# Substitutions in a nanobody against Microbacterium MutT

The target is 8-oxo-dGTP pyrophosphatase MutT, a NUDIX family enzyme from Microbacterium.

Target sequence: MKAAQLRESAYVIAFTADGSHVLLAPRDDGAGLEIPGGGRDARESIRDAALRETFEETGVTIAGELRKLLVHLDWFFDESDGRMYVSKQHFFIASLPPRTPVSDQSLLTETSSAGDHLNPNDADVIALAFQKRL

Starting nanobody, numbered sequentially along the chain: QVQLQESGGGLVQPGGSLTLSCAASGYTLSTYSIGWFRQAPGKENEGVAAINLEFLRKTYADSVKGRFTISRDNAKDTVYLRMNSLKPEDTAIYYCASVTLDSATGDPLQYWGQGTQVTVSS

The structures here are modeled, so read every effect on binding as a prediction, not a measurement.

## CDR1 and CDR2 beside target H72, D74 and W75

The first design puts G35->I, E54->T and F55->Y into the nanobody, and it ranks far lower than the parent sequence, meaning the best design so far. In the parent, G35 of CDR1 grazes target W75. In CDR2, E54 skims target H72, while F55 rests on target H72 and N121. The variant has no reliable pose to inspect, though isoleucine may need room that glycine does not.

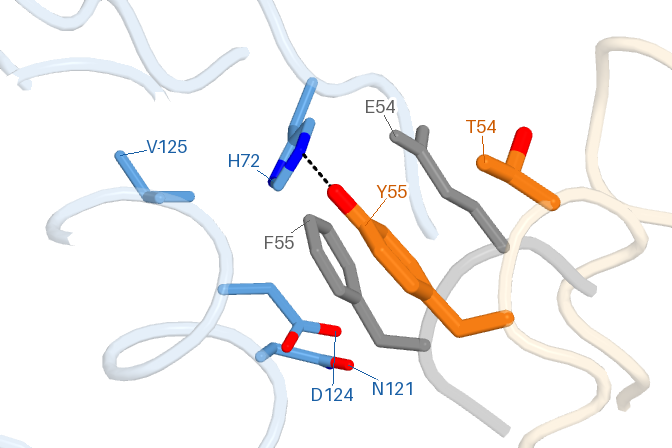
F55->Y and E54->T near target H72, N121 and D124, with old side chains in gray, new ones in orange and target residues in blue. In every panel, a dashed line is a polar contact in that particular model; the discussion ignores those that don't recur across predictions.

S33->E, E54->F and R57->K give a predicted loss. S33 in CDR1 hydrogen-bonds to target D74, whereas glutamate brings a like charge close to it. K57 gains a salt bridge to that aspartate, and F54 finds no steady partner. Repulsion at position 33 may outweigh the new ion pair.

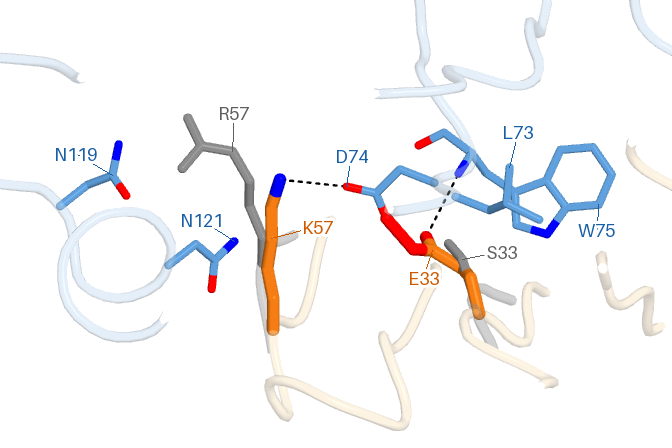
S33->E and R57->K beside target D74, W75 and N121.

The calculation strongly disfavors G35->D, E54->D and F55->Y. Again no dependable pose emerges. Aspartate at 35 could force a charge into a tight spot by target W75, but these same three positions have now changed together twice, so their effects cannot be separated.

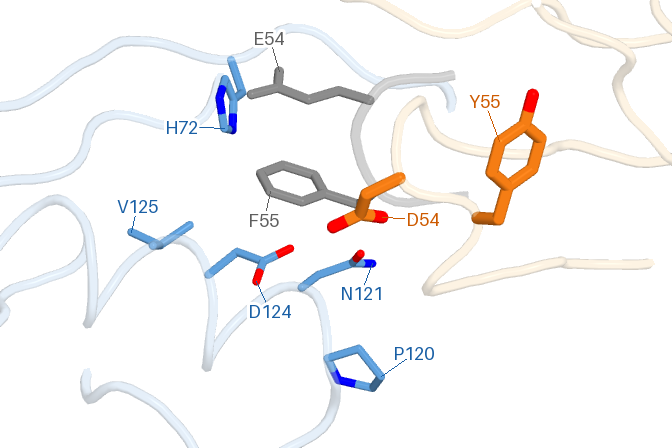
F55->Y and E54->D near target H72, N121 and D124, with the variant laid onto the earlier design's pose.

## The target strand from L73 to F77

With S33->A, V99->I and Q110->N, the design is inferior by the score. Alanine lacks the hydroxyl that bonds to target D74. In CDR3, I99 keeps valine's contacts with target L73, W75 and V86 and adds D74. Q110 lies against target A3, A4, W75 and V86 and bonds to the A4 backbone, but the shorter asparagine hardly reaches them. The lost polar contacts are a plausible cost.

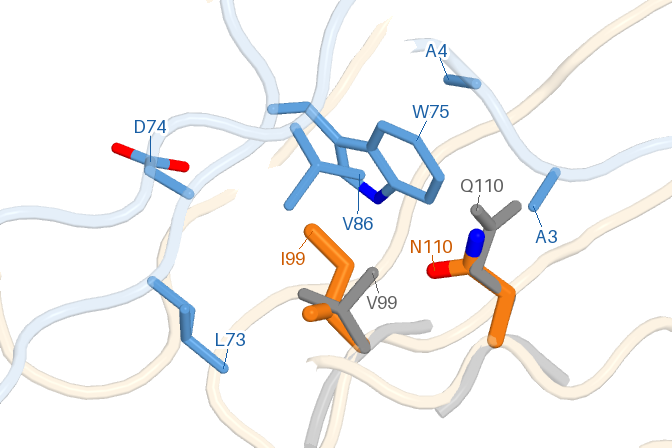
V99->I and Q110->N among target A3, A4, L73, W75 and V86.

I34->D, N52->I and L56->S rank lower than the parent sequence. Isoleucine at 52 in CDR2 still touches target D74 but cannot hydrogen-bond to it as asparagine does. Positions 34 and 56 have little or no target contact before or after. Residue 34 usually points into an antibody's core, where aspartate may be disruptive.

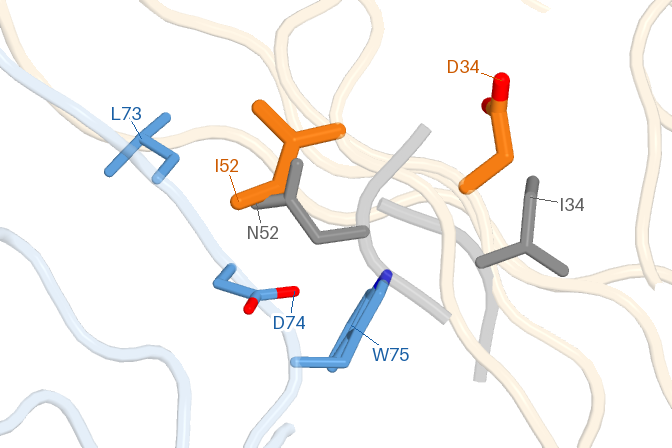
N52->I and I34->D near target L73, D74 and W75.

A large predicted loss follows S33->V, S98->R and Q110->D. No trustworthy pose is available to explain it. Chemically, valine removes the hydroxyl facing target D74, arginine adds bulk and charge where CDR3's S98 just brushes target W75, and aspartate shortens the reach toward target A4.

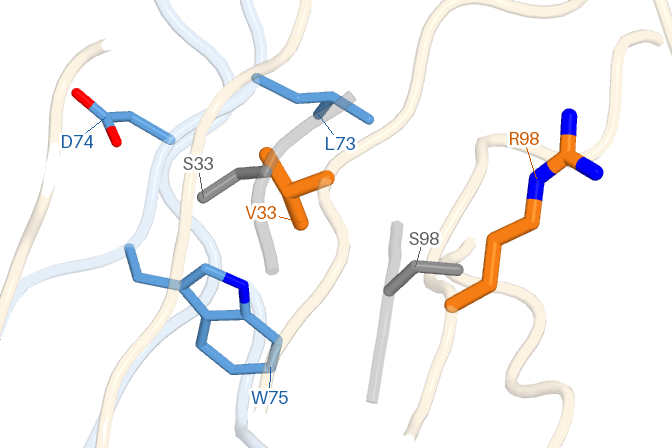
S33->V and S98->R beside target L73, D74 and W75.

The combination F55->M, T59->L and P108->Y is disfavored by the calculation. M55 retains the contacts with target H72 and N121, and L59 in CDR2 settles against target F77. In CDR3, Y108 keeps proline's contacts with target L6 and L73 but trades K88 for V86. Binder S33 and A97 each lose a hydrogen bond to target W75, suggesting that the larger residues shift the fit along this strand.

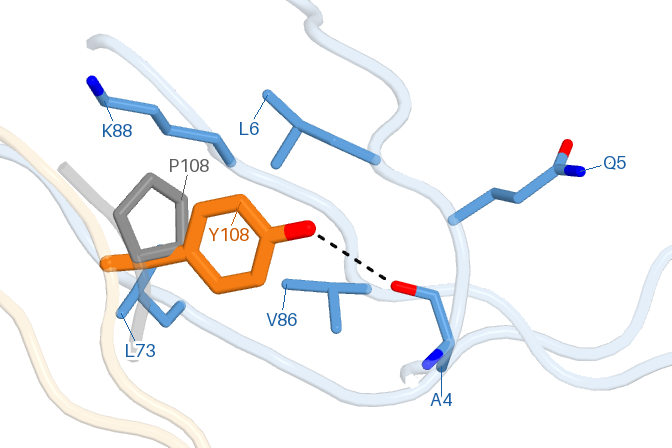
P108->Y among target L6, L73, V86 and K88.

S33->T, F55->Y and S98->T produce a predicted gain. Threonine at 33 preserves the hydrogen bond to target D74, although the bonds to W75 go. Y55 stays against target N121 and now hydrogen-bonds to H72, which phenylalanine's side chain cannot do. T98 remains peripheral, and binder P108 picks up target V86. The tyrosine hydroxyl may help, though it is not tested alone, and its presence here points to positions 35 or 54 in the earlier losses that included it. This design becomes the parent sequence.

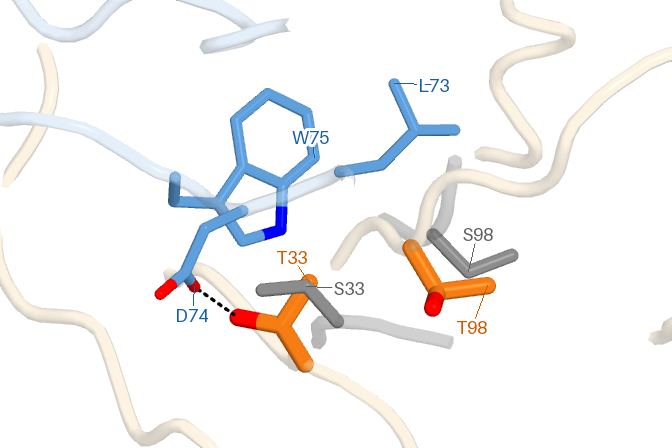
S33->T and S98->T next to target L73, D74 and W75.

## The rims of the interface, near target A4, K88 and N121

On this parent, A50->W, Y55->Q and Q110->L rank far lower. The model cannot place the variant with confidence. A50 in CDR2 fits against target W75 and M84, where tryptophan probably has too little room. The other substitutions remove the ring beside target N121 and the amide beside target A4.

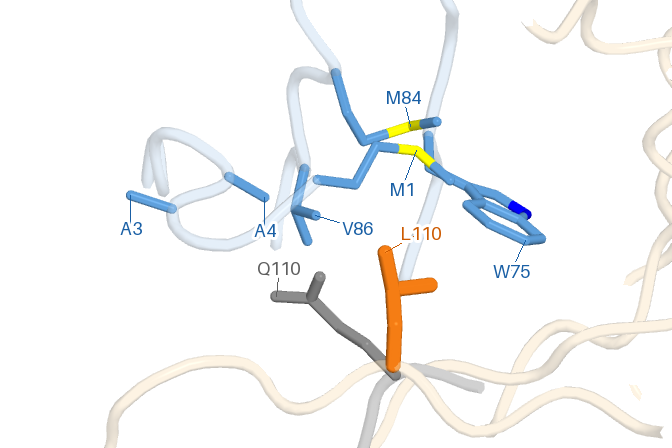
Q110->L near target A3, A4, W75 and V86.

By the score, Y55->W, R57->S and L101->R are markedly inferior. W55 still touches target N121 but loses the hydrogen bond to H72. In this parent, R57 of CDR2 forms a salt bridge with target D74 and bonds to N121, and serine does neither. In CDR3, R101 swaps leucine's packing on target V71 for a bond to its backbone, and binder G106 lets go of target K88. The loss plausibly reflects weaker polar contacts on both sides.

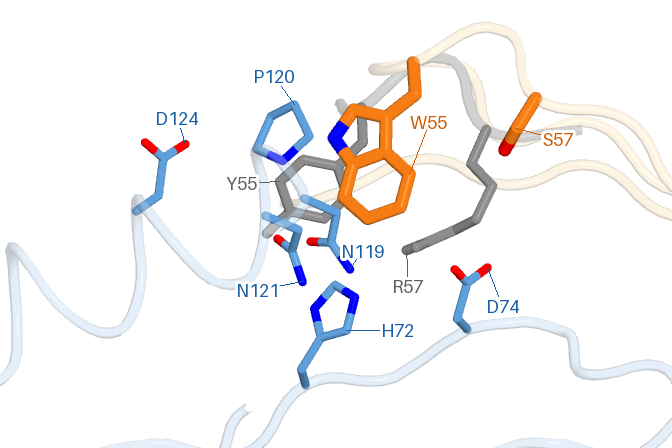
Y55->W and R57->S near target H72, D74 and N121.

I34->M, N52->D and Y55->F lead to a large predicted loss. D52 bonds to target H72, but it replaces a hydrogen bond to target D74 with a nearby like charge. F55 packs against target H72 and N121 without tyrosine's hydrogen bond, and M34 stays marginal. Repulsion and the missing hydroxyl may both contribute.

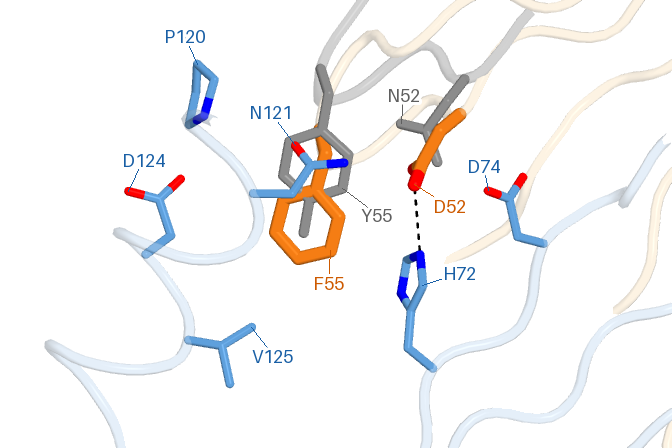
Y55->F and N52->D beside target H72, D74 and N121.

The calculation favors T33->K, L53->Y and P108->V. K33 gives up the bond to target D74, lies against L73 and bonds to W75 through its own backbone. Binder N52 also switches its hydrogen bond from target D74 to the W75 backbone. Y53 in CDR2 has no steady contact, and V108 keeps target L73 and K88 while leaving L6 and V86.

The contacts do not clearly explain the gain. Lysine may suit the acidic surroundings, but it forms no salt bridge. All three substitutions carry into the new parent sequence, in which Y55 rests on target P120 and N121 and hydrogen-bonds to D124.

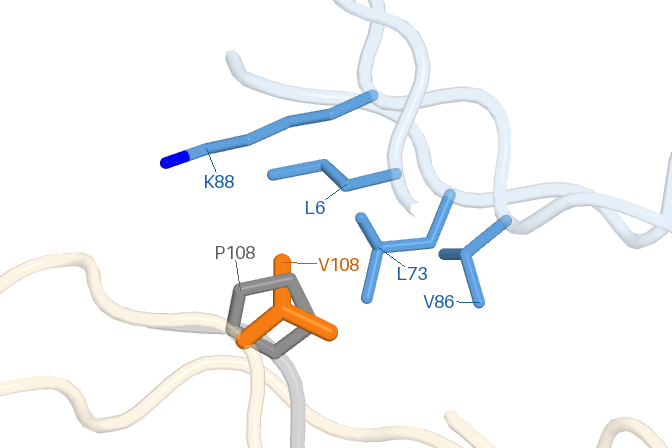
P108->V among target L6, L73, V86 and K88.

## Around target D74 and the P120 to D124 helix

K33->D, Y55->F and L101->E rank much lower. D33 keeps the backbone bond to target W75 but moves from L73 to D74, placing one acid against another. F55 loses target P120 and the bond to D124. E101 gains a salt bridge with target K88, yet abandons V71 and L73, a greasy patch that leucine seems to suit better.

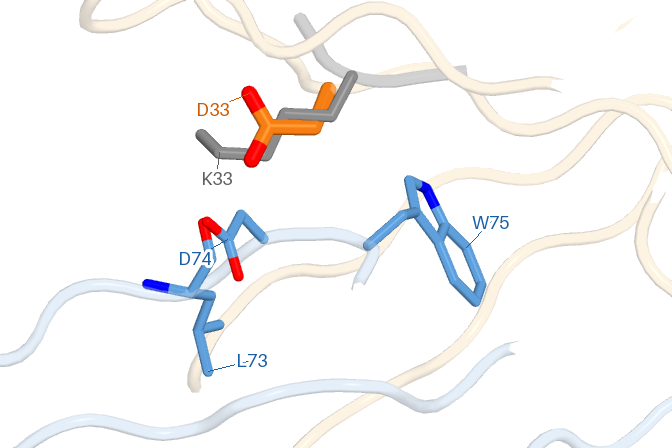
K33->D beside target L73, D74 and W75.

Y55->W, L101->M and Q110->N are heavily disfavored by the calculation. W55 covers target P120 and N121 without bonding to D124, and M101 holds target V71 but loses L73. N110 retains the bond to the target A4 backbone while packing only on A3, and binder W112 comes away from target K2. Even chemically similar replacements appear to loosen the fit here.

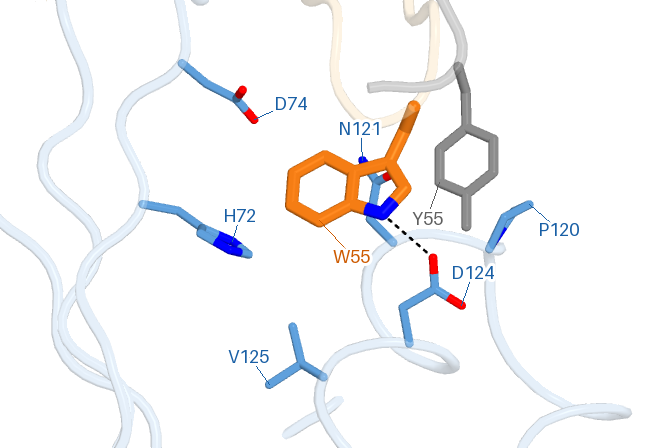
Y55->W against target P120, N121 and D124.

For I34->Y, N52->D and R57->L, the predicted loss is large. D52 leaves target D74 and W75, and L57 gives up the salt bridge to D74, so both merely graze target N121. Y34 hardly touches target W75. Adding an acid while removing a base probably makes CDR2 a poor match for the target's aspartate.

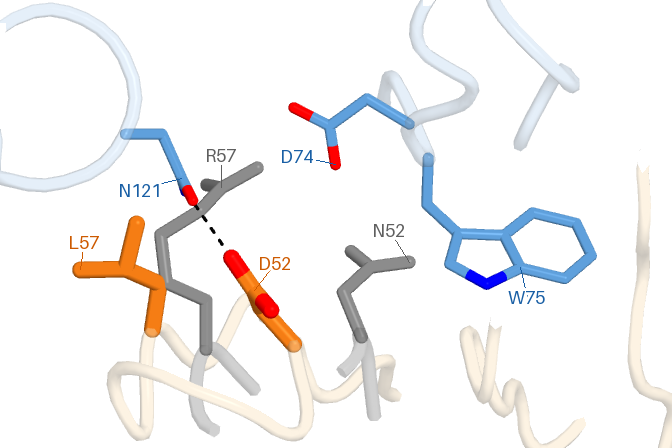
N52->D and R57->L near target D74, W75 and N121.

N52->D, T59->V and A97->L are far inferior by the score. V59 keeps the contact with target F77, and L97 in CDR3 keeps W75. D52 loses the bond to the target W75 backbone and brings its charge close to D74. Every design with N52->D ranks far lower, which implicates that substitution without isolating it.

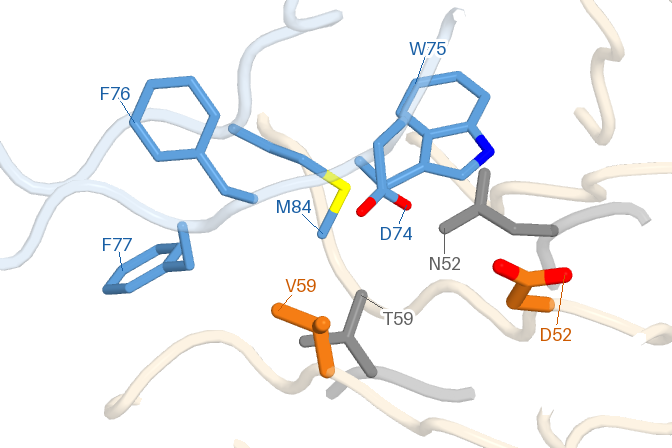
N52->D and T59->V along target D74, W75 and F77.

With Y55->H, A97->I and G106->A, the design ranks lower. The direct contacts survive: H55 packs on target P120 and N121 and bonds to D124, I97 touches target W75, and the backbone of A106 in CDR3 bonds to target K88. Elsewhere, binder N52 regains its bond to target D74, while Q110 loses target A3 and W112 loses its bond to target K2. Added bulk in CDR3 may disturb the hold on the target's N-terminus.

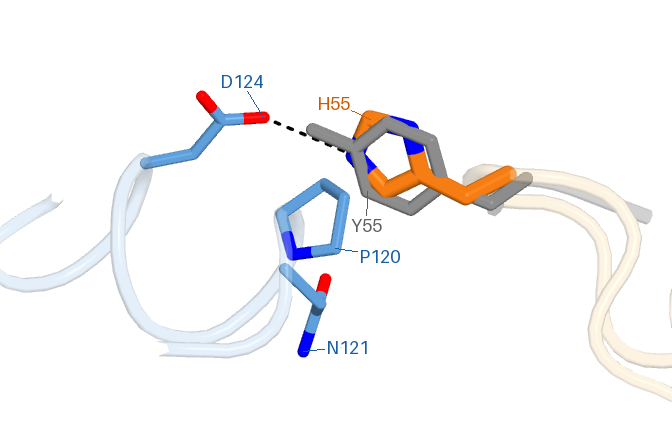
Y55->H beside target P120, N121 and D124.

G35->W, A50->Y and Y55->W bring a large predicted loss. W35 now presses on target D74 and W75, but Y50 leaves W75 and M84, and W55 moves to target L70, D124 and V125. Binder N52 loses its hold on target D74 and its bond to W75, and binder A61 leaves target F77. Large rings at two small positions apparently push the nanobody into another pose.

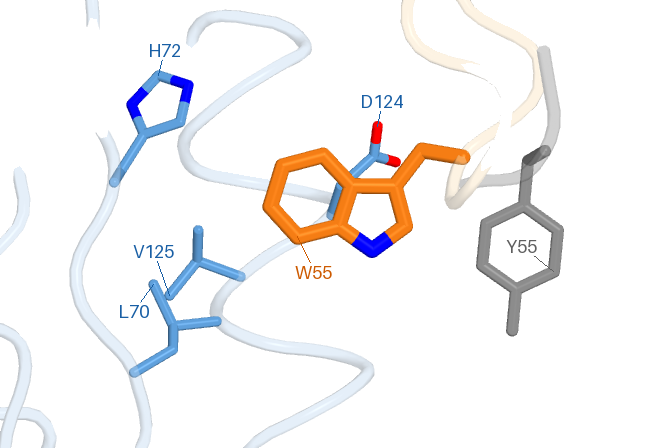
Y55->W near target L70, H72, D124 and V125, with the old binder laid onto the new pose.

## What the target wants from a binder

The best design carries S33->K, L53->Y, F55->Y, S98->T and P108->V. It ranks far higher than the starting nanobody, and its interface is predicted with moderate confidence.

Final sequence: QVQLQESGGGLVQPGGSLTLSCAASGYTLSTYKIGWFRQAPGKENEGVAAINYEYLRKTYADSVKGRFTISRDNAKDTVYLRMNSLKPEDTAIYYCATVTLDSATGDVLQYWGQGTQVTVSS

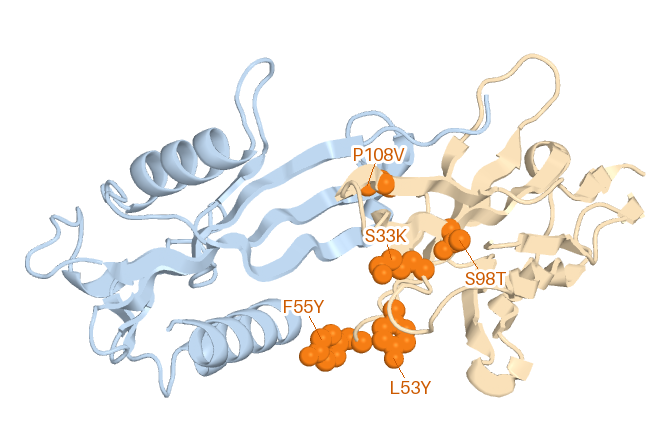
The whole final complex, with the target in pale blue, the binder in pale orange and side chains that differ from the start as orange spheres.

Because the substitutions come in groups, preferences at single positions are inferences. The predictions favor a close, nonpolar fit around target W75, supplied by binder F37, A50, A97 and V99, with positions 35 and 50 kept small. Beside it, binder L101 and V108 cover target L73, and the G106 backbone bonds to target K88. Near target D74, the favored arrangement is a neutral amide at binder position 52, arginine at 57 for the salt bridge, and lysine at 33.

At one rim, the predictions favor tyrosine at 55, whose ring rests on target P120 and N121 while it hydrogen-bonds to D124. At the other, they favor the full length of glutamine at 110, which works with W112 to hold target K2 to A4. Framework residues E44 and K65 add modeled salt bridges to target R83 and E79, though neither is varied here.

The calculation disfavors designs with acids at binder positions 33 or 52, bulk at 35, 50 or 97, or a charge in place of L101. A new salt bridge or extra packing does not by itself bring a predicted gain when the design gives up established contacts elsewhere.